Researcher: The target is a DUF6922 domain-containing protein from Chitinophagaceae, possibly just one domain of it.

Target sequence: MVPNLDKGLFWDWRYDEVDWQKTYRSVIERVLERGTKQEWEEIIRFYGMPKIVTALKDEIKFLPDYIIEEVSSYFNIRKEEMACFIRKQSRKGQWI

Starting nanobody: QVQLVESGGGVVQPGRSLRLSCAASGFTSPIYVMGWYRQAPGKQRELVARITSRFGVTNYADSVKGRFTISRDNSKNTMYLQMNSLKPEDTAVYYCAAIAGGSYGDDYTHWGQGTQVTVSS

Modelled complex:
């Protein structure tokens, strides 16, 4: 099965060689950042809500702040539960 | 040529209102988010408010929450900041900003020239 996602979202990939099941984290990240509303619905249909929620909570380590706000609102997940938000908070007090 | 042009700044008394406008032109790629930043003399530039294009999700600095409202008029490609109950500490140069996609997948932040807001007796 192949998700109905615009090929242009993956301009830097070999689209015909994508393993959509193994690369789900990267596909979800790309759609959340650049996808249309319909493409957000498509990743829910293709991967299922449980897999997306688990990826957001545990696996996706970076999203821009404005995407974090959209994701939190859309999926009804507290920002404090998301891996990418927790990572940003832990860096606030560090000096390099 | 990409342009963000602010207008609506001025000098007002405490407790009064202003509405800032930001007209966007020349963008050939999607604008993902627009927002207002401000910078007072001797201070760092800070986010005031932003609004996303996809779902219209807003975010506000704590210092302006409940007093300022960001909005977009997609028909005019214009963003607004309604500033109510203005205080002297709101005095700053206000900058429009937009994050838009690049031709090669990179996102770029674009800035306007700024408009001065002064709140004093």
């Amino acid at each position: 099965m192949v998700p109905n996602l615009d090929k242009g979202l993956f301009w830097d990939w070999r689209y015909d060689e994508v393993d959509w099941q193994k690369t789900y984290r990267s596909v979800i990240e790309r759609v959340l950042e650049r996808g249309t509303k319909q493409e957000w619905e498509e990743i829910i249909r293709f991967y299922g809500m449980p897999k997306i929620v688990t990826a957001l909570k545990d696996e996706i380590k970076f999203l821009p702040d404005y995407i974090i706000e959209e994701v939190s609102s859309y999926f009804n997940i507290r920002k404090e539960e998301m891996a990418c938000f927790i990572r940003k908070q832990s860096r606030k007090g560090q000096w390099i | 040529q990409v342009q963000l042009v602010e207008s609506g700044g001025g000098v007002v008394q405490p407790g009064r209102s202003l509405r800032l406008s930001c007209a966007a032109s020349g963008f050939t790629s999607p604008i993902y988010v627009m927002g207002w930043y401000r910078q007072a003399p001797g201070k760092q530039r800070e986010l005031v408010a932003r609004i996303t294009s996809r779902f219209g999700v807003t975010n506000y600095a704590d210092s302006v929450k409940g007093r300022f409202t960001i909005s977009r008029d997609n028909s005019k490609n214009t963003m607004y900041l309604q500033m109510n109950s203005l205080k002297p500490e709101d005095t700053a140069v206000y900058y429009c900003a937009a994050i838009a996609g690049g031709s090669y997948g990179d996102d770029y932040t674009h800035w306007g020239q700024g408009t001065q807001v002064t709140v004093s007796s």

Where is the site?

Modeller: It is mostly helical, around target R34, W40, Y66 and E70. Numbering runs sequentially along each chain, without an antibody scheme. All structures and binding outcomes here are computed, not measured.

Researcher: What does T52S/F55Y do in the nanobody's CDR2? T52 touches target Y66 and hydrogen-bonds to E70, while F55 sits against target K37, W40, E70 and Y74.

Modeller: The variant is far less likely to bind, by the model. It has no reliable placement, and either mutation could be responsible.

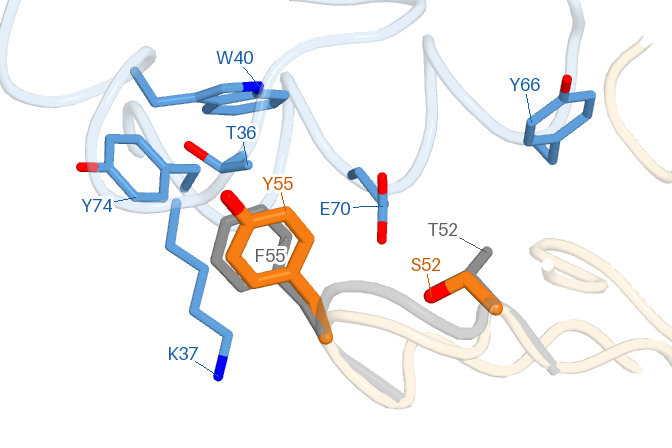
T52S/F55Y overlaid on the parent's pose near target W40, Y66 and E70, with old side chains gray, new ones orange and target residues blue. In every panel, a dashed line is a polar contact in that particular model; the description keeps to bonds found in a majority of the models.

Researcher: And F55Y/Y104W? In CDR3, Y104 only grazes target W11.

Modeller: That is predicted to be very harmful, again without a dependable pose. Suspicion falls on the shared F55Y, though neither pair isolates it.

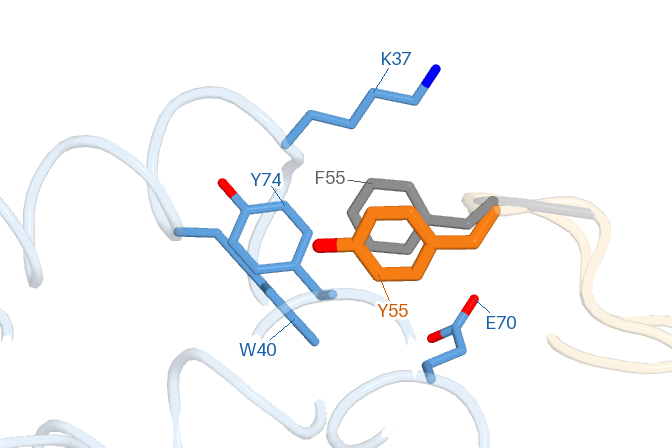
F55Y overlaid on the parent's pose beside target K37, W40, E70 and Y74.

Researcher: What about S53L/V57S? S53 has no stable contact, and V57 rests on target E69 and E70.

Modeller: Binding is much less likely, by the model, and the placement is uncertain. Serine may lose valine's packing, or leucine may disturb CDR2.

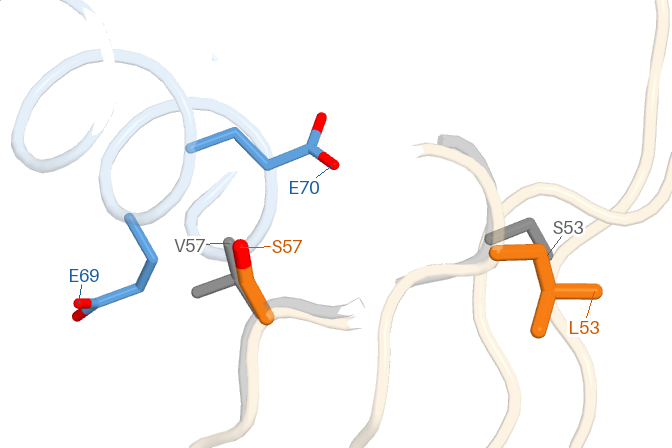
S53L/V57S superimposed on the parent's pose near target E69 and E70.

Researcher: D107R reverses a CDR3 charge that forms a salt bridge with target R34. What follows?

Modeller: It is predicted to be harmless, but no gain, so it is not kept. R107 sits near the like-charged target R34, which loses its hydrogen bond with binder Y32. A new bond from R107 to target Y66 and packing of I99 against target I96 may compensate.

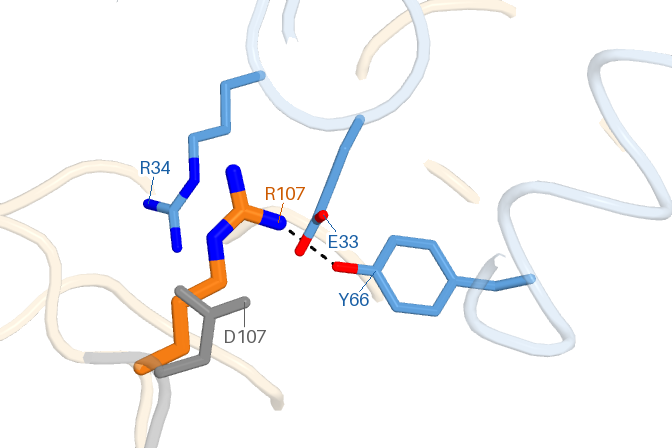
D107R beside target E33, R34 and Y66.

Researcher: What if F55M replaces the ring lying against target W40 and Y74?

Modeller: It is predicted to be harmful. Methionine keeps the same partners, but binder R50 loses its packing against target D65 and Y66, and binder T52 against Y66. The rigid ring may help seat the whole loop.

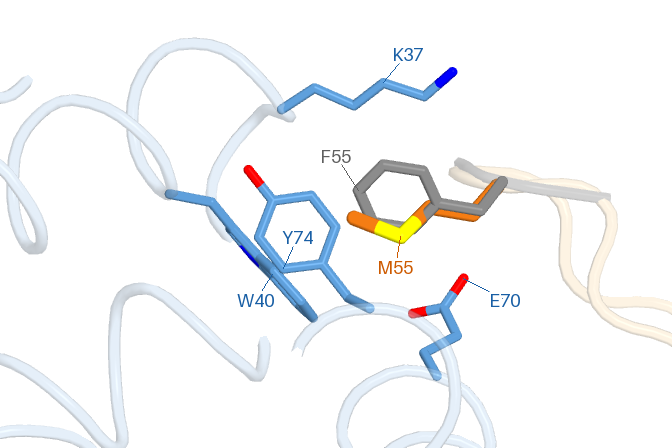
F55M among target K37, W40, E70 and Y74.

Researcher: How about R54Y/N59K? R54 hydrogen-bonds to the target backbone at L32 and G35, lies against W40 and forms a salt bridge with E70. Binder N59 brushes target E69.

Modeller: By the model, this variant is far less likely to bind, and no convincing pose emerges. Tyrosine lacks arginine's charge and multiple hydrogen-bond donors, a plausible cause, though N59K may contribute.

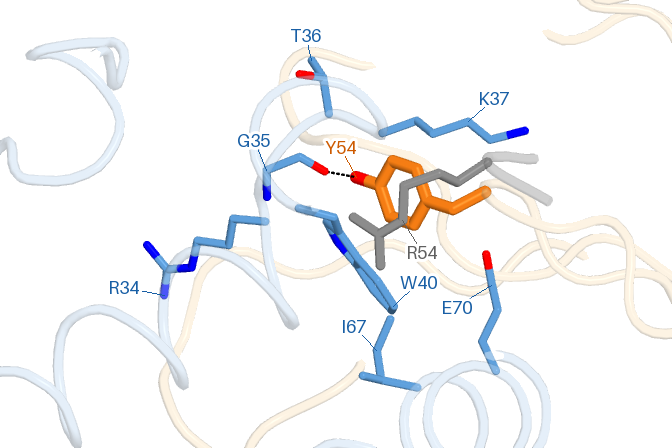
R54Y near target G35, W40 and E70.

Researcher: And I99E/D106H in CDR3? I99 leans on target Y66, and D106 skims target R34.

Modeller: The pair is predicted to be very harmful. E99 hardly reaches target Y66, and H106 has no lasting contact. A carboxylate probably makes a poor cover for that ring, but the two effects cannot be separated.

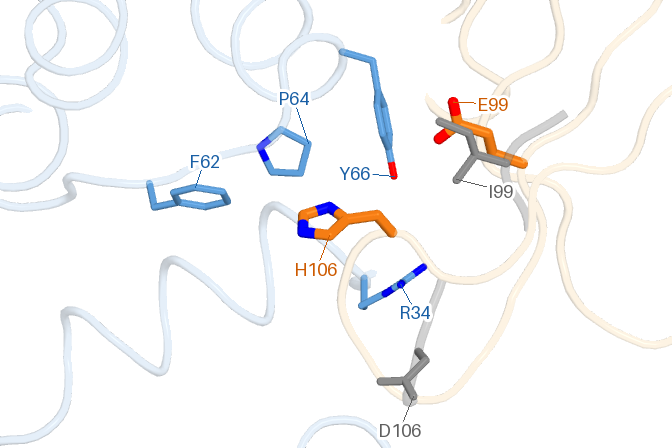
I99E/D106H near target R34, F62, P64 and Y66.

Researcher: What does Y32R/S103Q do? Y32, in CDR1, hydrogen-bonds to target R34 and touches Y66. Binder S103 has no regular partner.

Modeller: This variant is more likely to bind, by the model, and becomes the parent. R32 still touches target Y66, Q103 grazes target G8 and R34, and I99 gains packing against target I96. Yet R32 puts positive charge near target R34, so the contacts do not readily explain the gain.

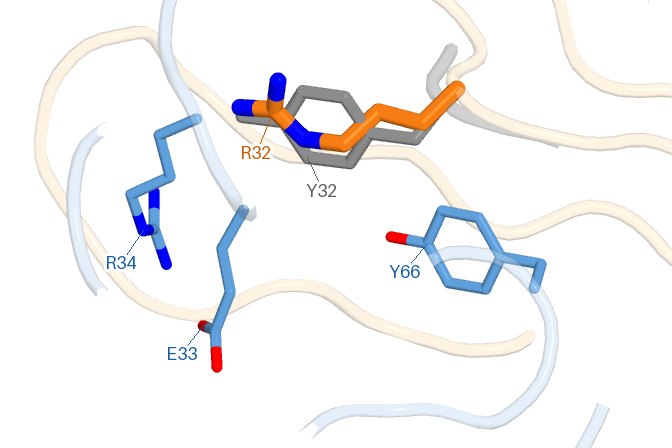
Y32R beside target E33, R34 and Y66.

Researcher: On that parent, what about F55Y/T109W? F55 still lies against target W40 and Y74, while T109 just reaches target I96.

Modeller: It is predicted to be very harmful, with no trustworthy pose. F55Y is again the suspect, although T109W is not cleared.

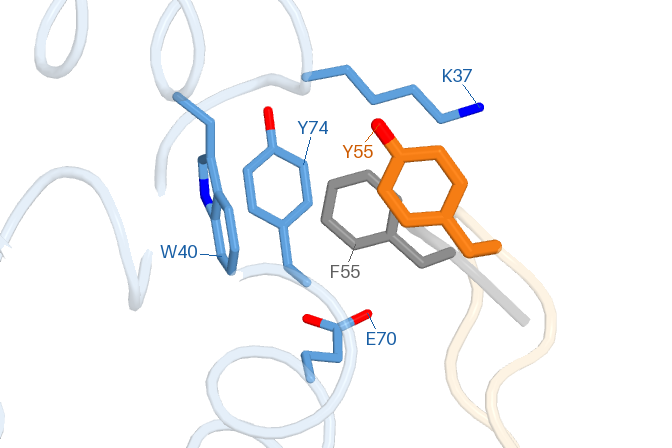
F55Y laid onto the parent's pose among target K37, W40, E70 and Y74.

Researcher: And I99M, where isoleucine contacts target Y66 and I96?

Modeller: The mutation is predicted to be helpful and is carried forward. M99 keeps only target Y66. Binder Q103 gains packing against target G8 and a backbone hydrogen bond to W11, while binder G105 loses its bond to target R34. Unbranched methionine may let CDR3 settle differently.

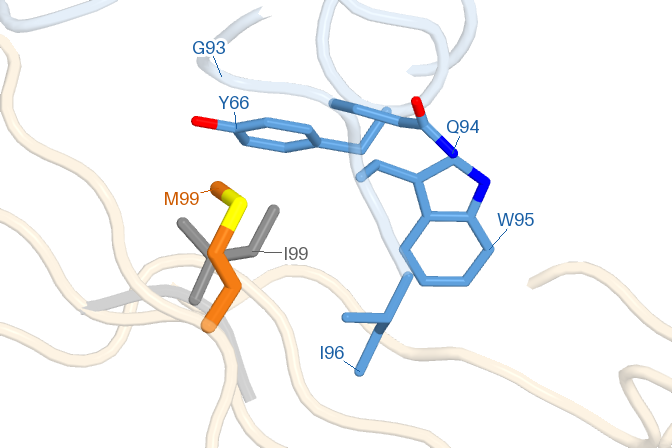
I99M near target Y66, W95 and I96.

Researcher: What about V33F/N59Y? V33 touches target Y66, and N59 now contacts and hydrogen-bonds to target E69.

Modeller: Binding is more likely, by the model, making this the new parent. F33 stays on target Y66, and Y59 gives up the hydrogen bond but lies against target E69 and W95. The added rings probably cover more surface, though neither can be credited alone.

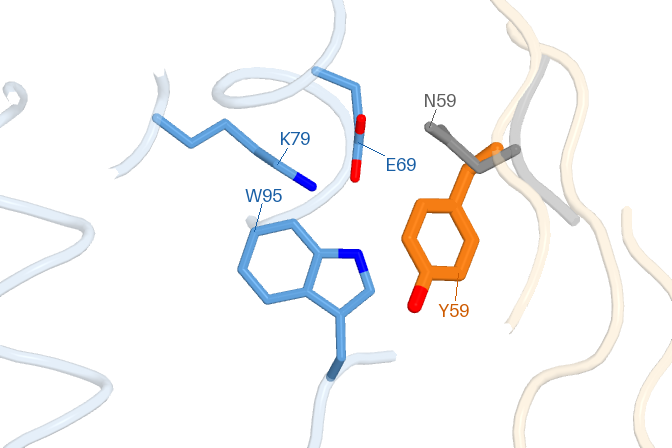
N59Y beside target E69, K79 and W95.

Researcher: How does R50W/D107W fare? R50 touches target Y66 and hydrogen-bonds to the backbone of I96. Binder D107 pairs with target R34, close to E33.

Modeller: The pair is predicted to be very harmful. W50 contacts target Y66, E69 and W95, W107 meets target R34, and binder Q103 gains hydrogen bonds. Losing the salt bridge, R50's hydrogen bond and binder R32's packing against target Y66 may outweigh all that.

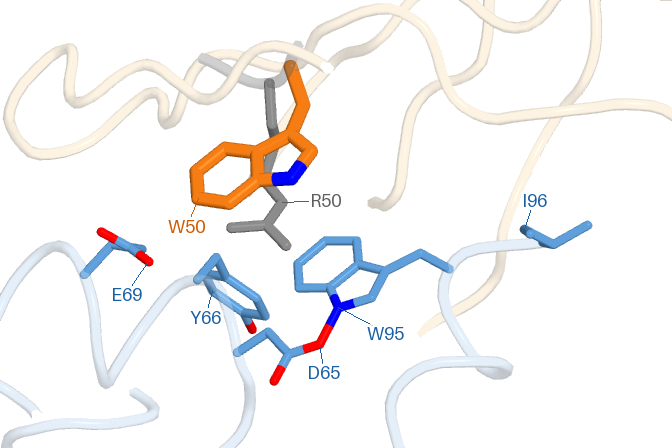
R50W near target Y66, E69, W95 and I96.

Researcher: What does F55Y do alone, where phenylalanine meets target K37, W40, E70 and Y74?

Modeller: The variant is far less likely to bind, by the model, and cannot be placed reliably. The added hydroxyl may not fit, or may be buried without a partner. That could also account for the earlier pairs containing it.

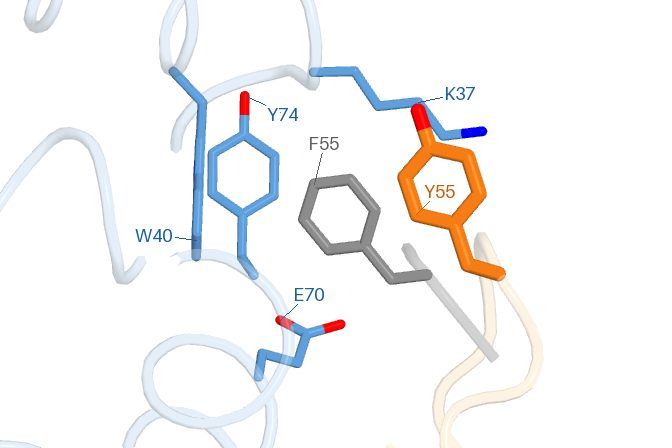
F55Y superimposed on the parent's pose near target K37, W40, E70 and Y74.

Researcher: And R50H/V57L? R50 spans target Y66 and I96, while V57 touches target E69, E70 and S73.

Modeller: This is predicted to be very harmful, leaving no credible pose. Histidine may be too short to reach the target backbone, or leucine may crowd the helix.

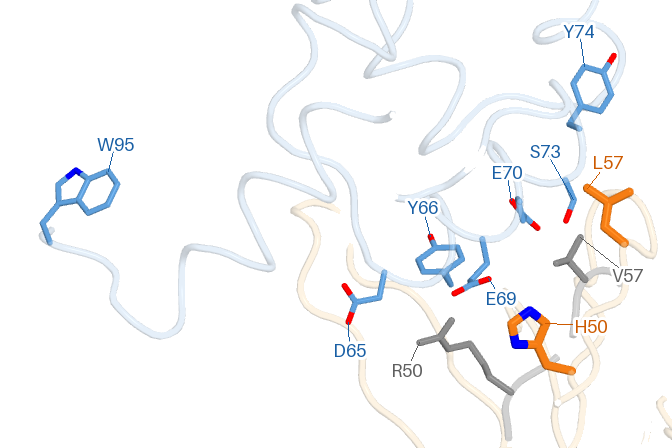
R50H/V57L near target Y66, E69, E70 and S73.

Researcher: What about G102P/Y104Q? G102's backbone hydrogen-bonds to target R34, and Y104 rests on target W11.

Modeller: It is predicted to be harmless, and the parent stays. P102 scarcely meets target R34, but the backbones of binder Q103 and G105 bond to it instead. Q104 still touches target W11, and R50 gains a salt bridge with target E69. The loop seems able to trade contacts.

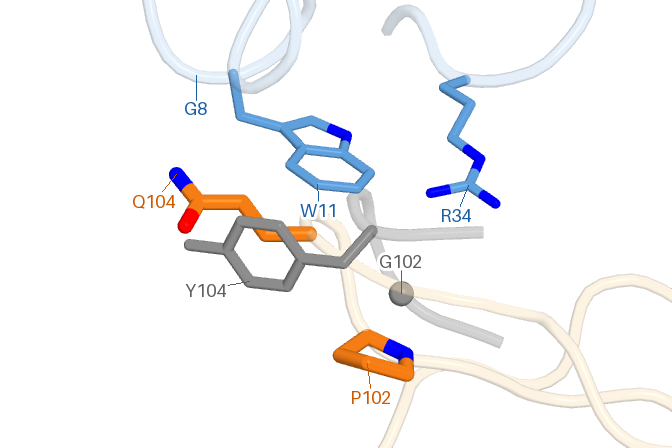
G102P/Y104Q beside target G8, W11 and R34.

Researcher: And F55Q, replacing the ring next to target W40 and Y74 with an amide?

Modeller: By the model, binding is far less likely, with no dependable placement. Glutamine is probably too polar for these aromatic neighbours, which fits the smaller penalty for nonpolar methionine.

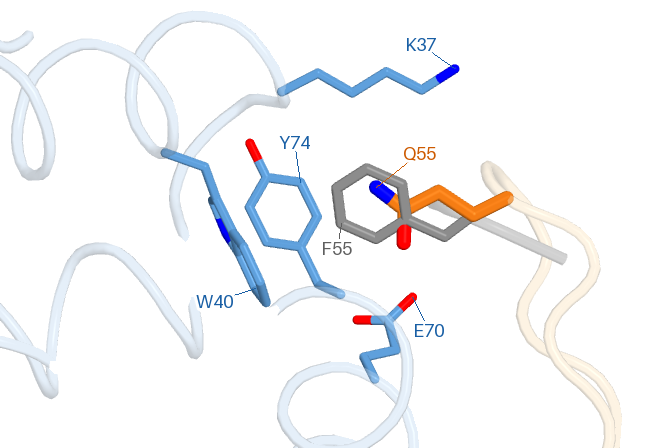
F55Q overlaid on the parent's pose among target K37, W40, E70 and Y74.

Researcher: R32Y/Y59N restores two starting residues. R32 touches target Y66 near R34, and Y59 contacts target E69 and W95. What happens?

Modeller: The reversal is predicted to be very harmful. Hydrogen bonds to target R34 and E69 return, but position 59 loses target W95, and binder Q103 loses its contacts with target G8 and W11. At least one of R32 and Y59 appears to matter in this parent.

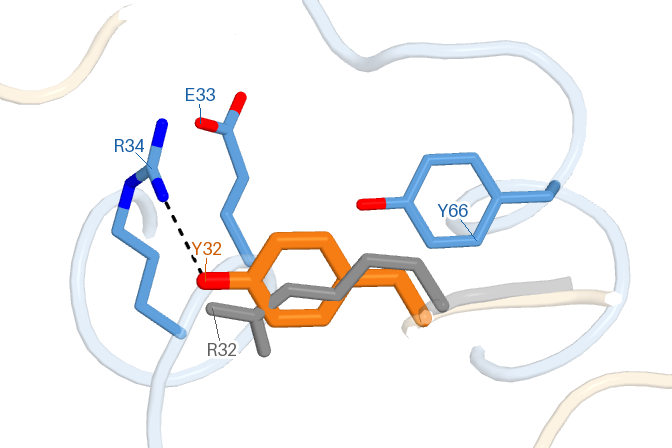
R32Y beside target E33, R34 and Y66.

Researcher: Which design comes out best?

Modeller: The one carrying Y32R/V33F/N59Y/I99M/S103Q. It is far more likely to bind than the start, by the model, and its interface is confidently predicted.

Final sequence: QVQLVESGGGVVQPGRSLRLSCAASGFTSPIRFMGWYRQAPGKQRELVARITSRFGVTYYADSVKGRFTISRDNSKNTMYLQMNSLKPEDTAVYYCAAMAGGQYGDDYTHWGQGTQVTVSS

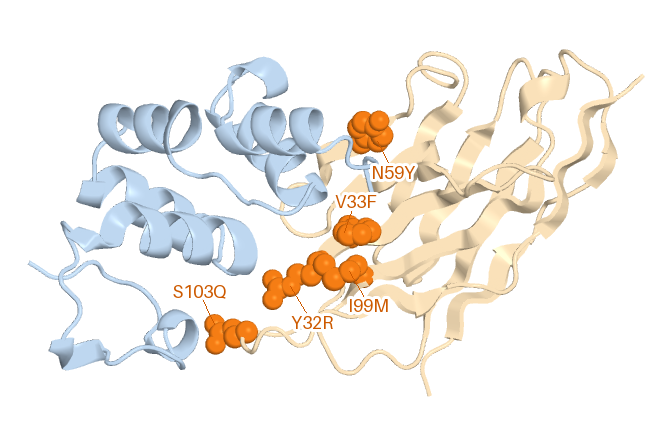
The final complex, with the target pale blue, the binder pale orange and side chains that differ from the start as orange spheres.

Researcher: So what does this target want from a binder?

Modeller: The predictions favor a CDR2 anchor, with phenylalanine at 55 against target W40 and Y74, and arginine at 54 reaching target E70 and nearby backbone. They also favor keeping binder R50, T52 and V57, although these, like R54, change only in pairs.

Around target Y66 they prefer methionine at 99, alongside binder R32 and F33, with Y59 reaching target W95 and Q103 reaching target G8 and W11. Of these gains, only M99 is isolated. Binder positions 102, 104 and 107 tolerate some change.

They disfavor tyrosine or glutamine at 55 and, less severely, methionine there. With less certainty about the cause, they also argue against an acid at 99 and against trading the charged contacts at 50 and 107 for tryptophan's bulk.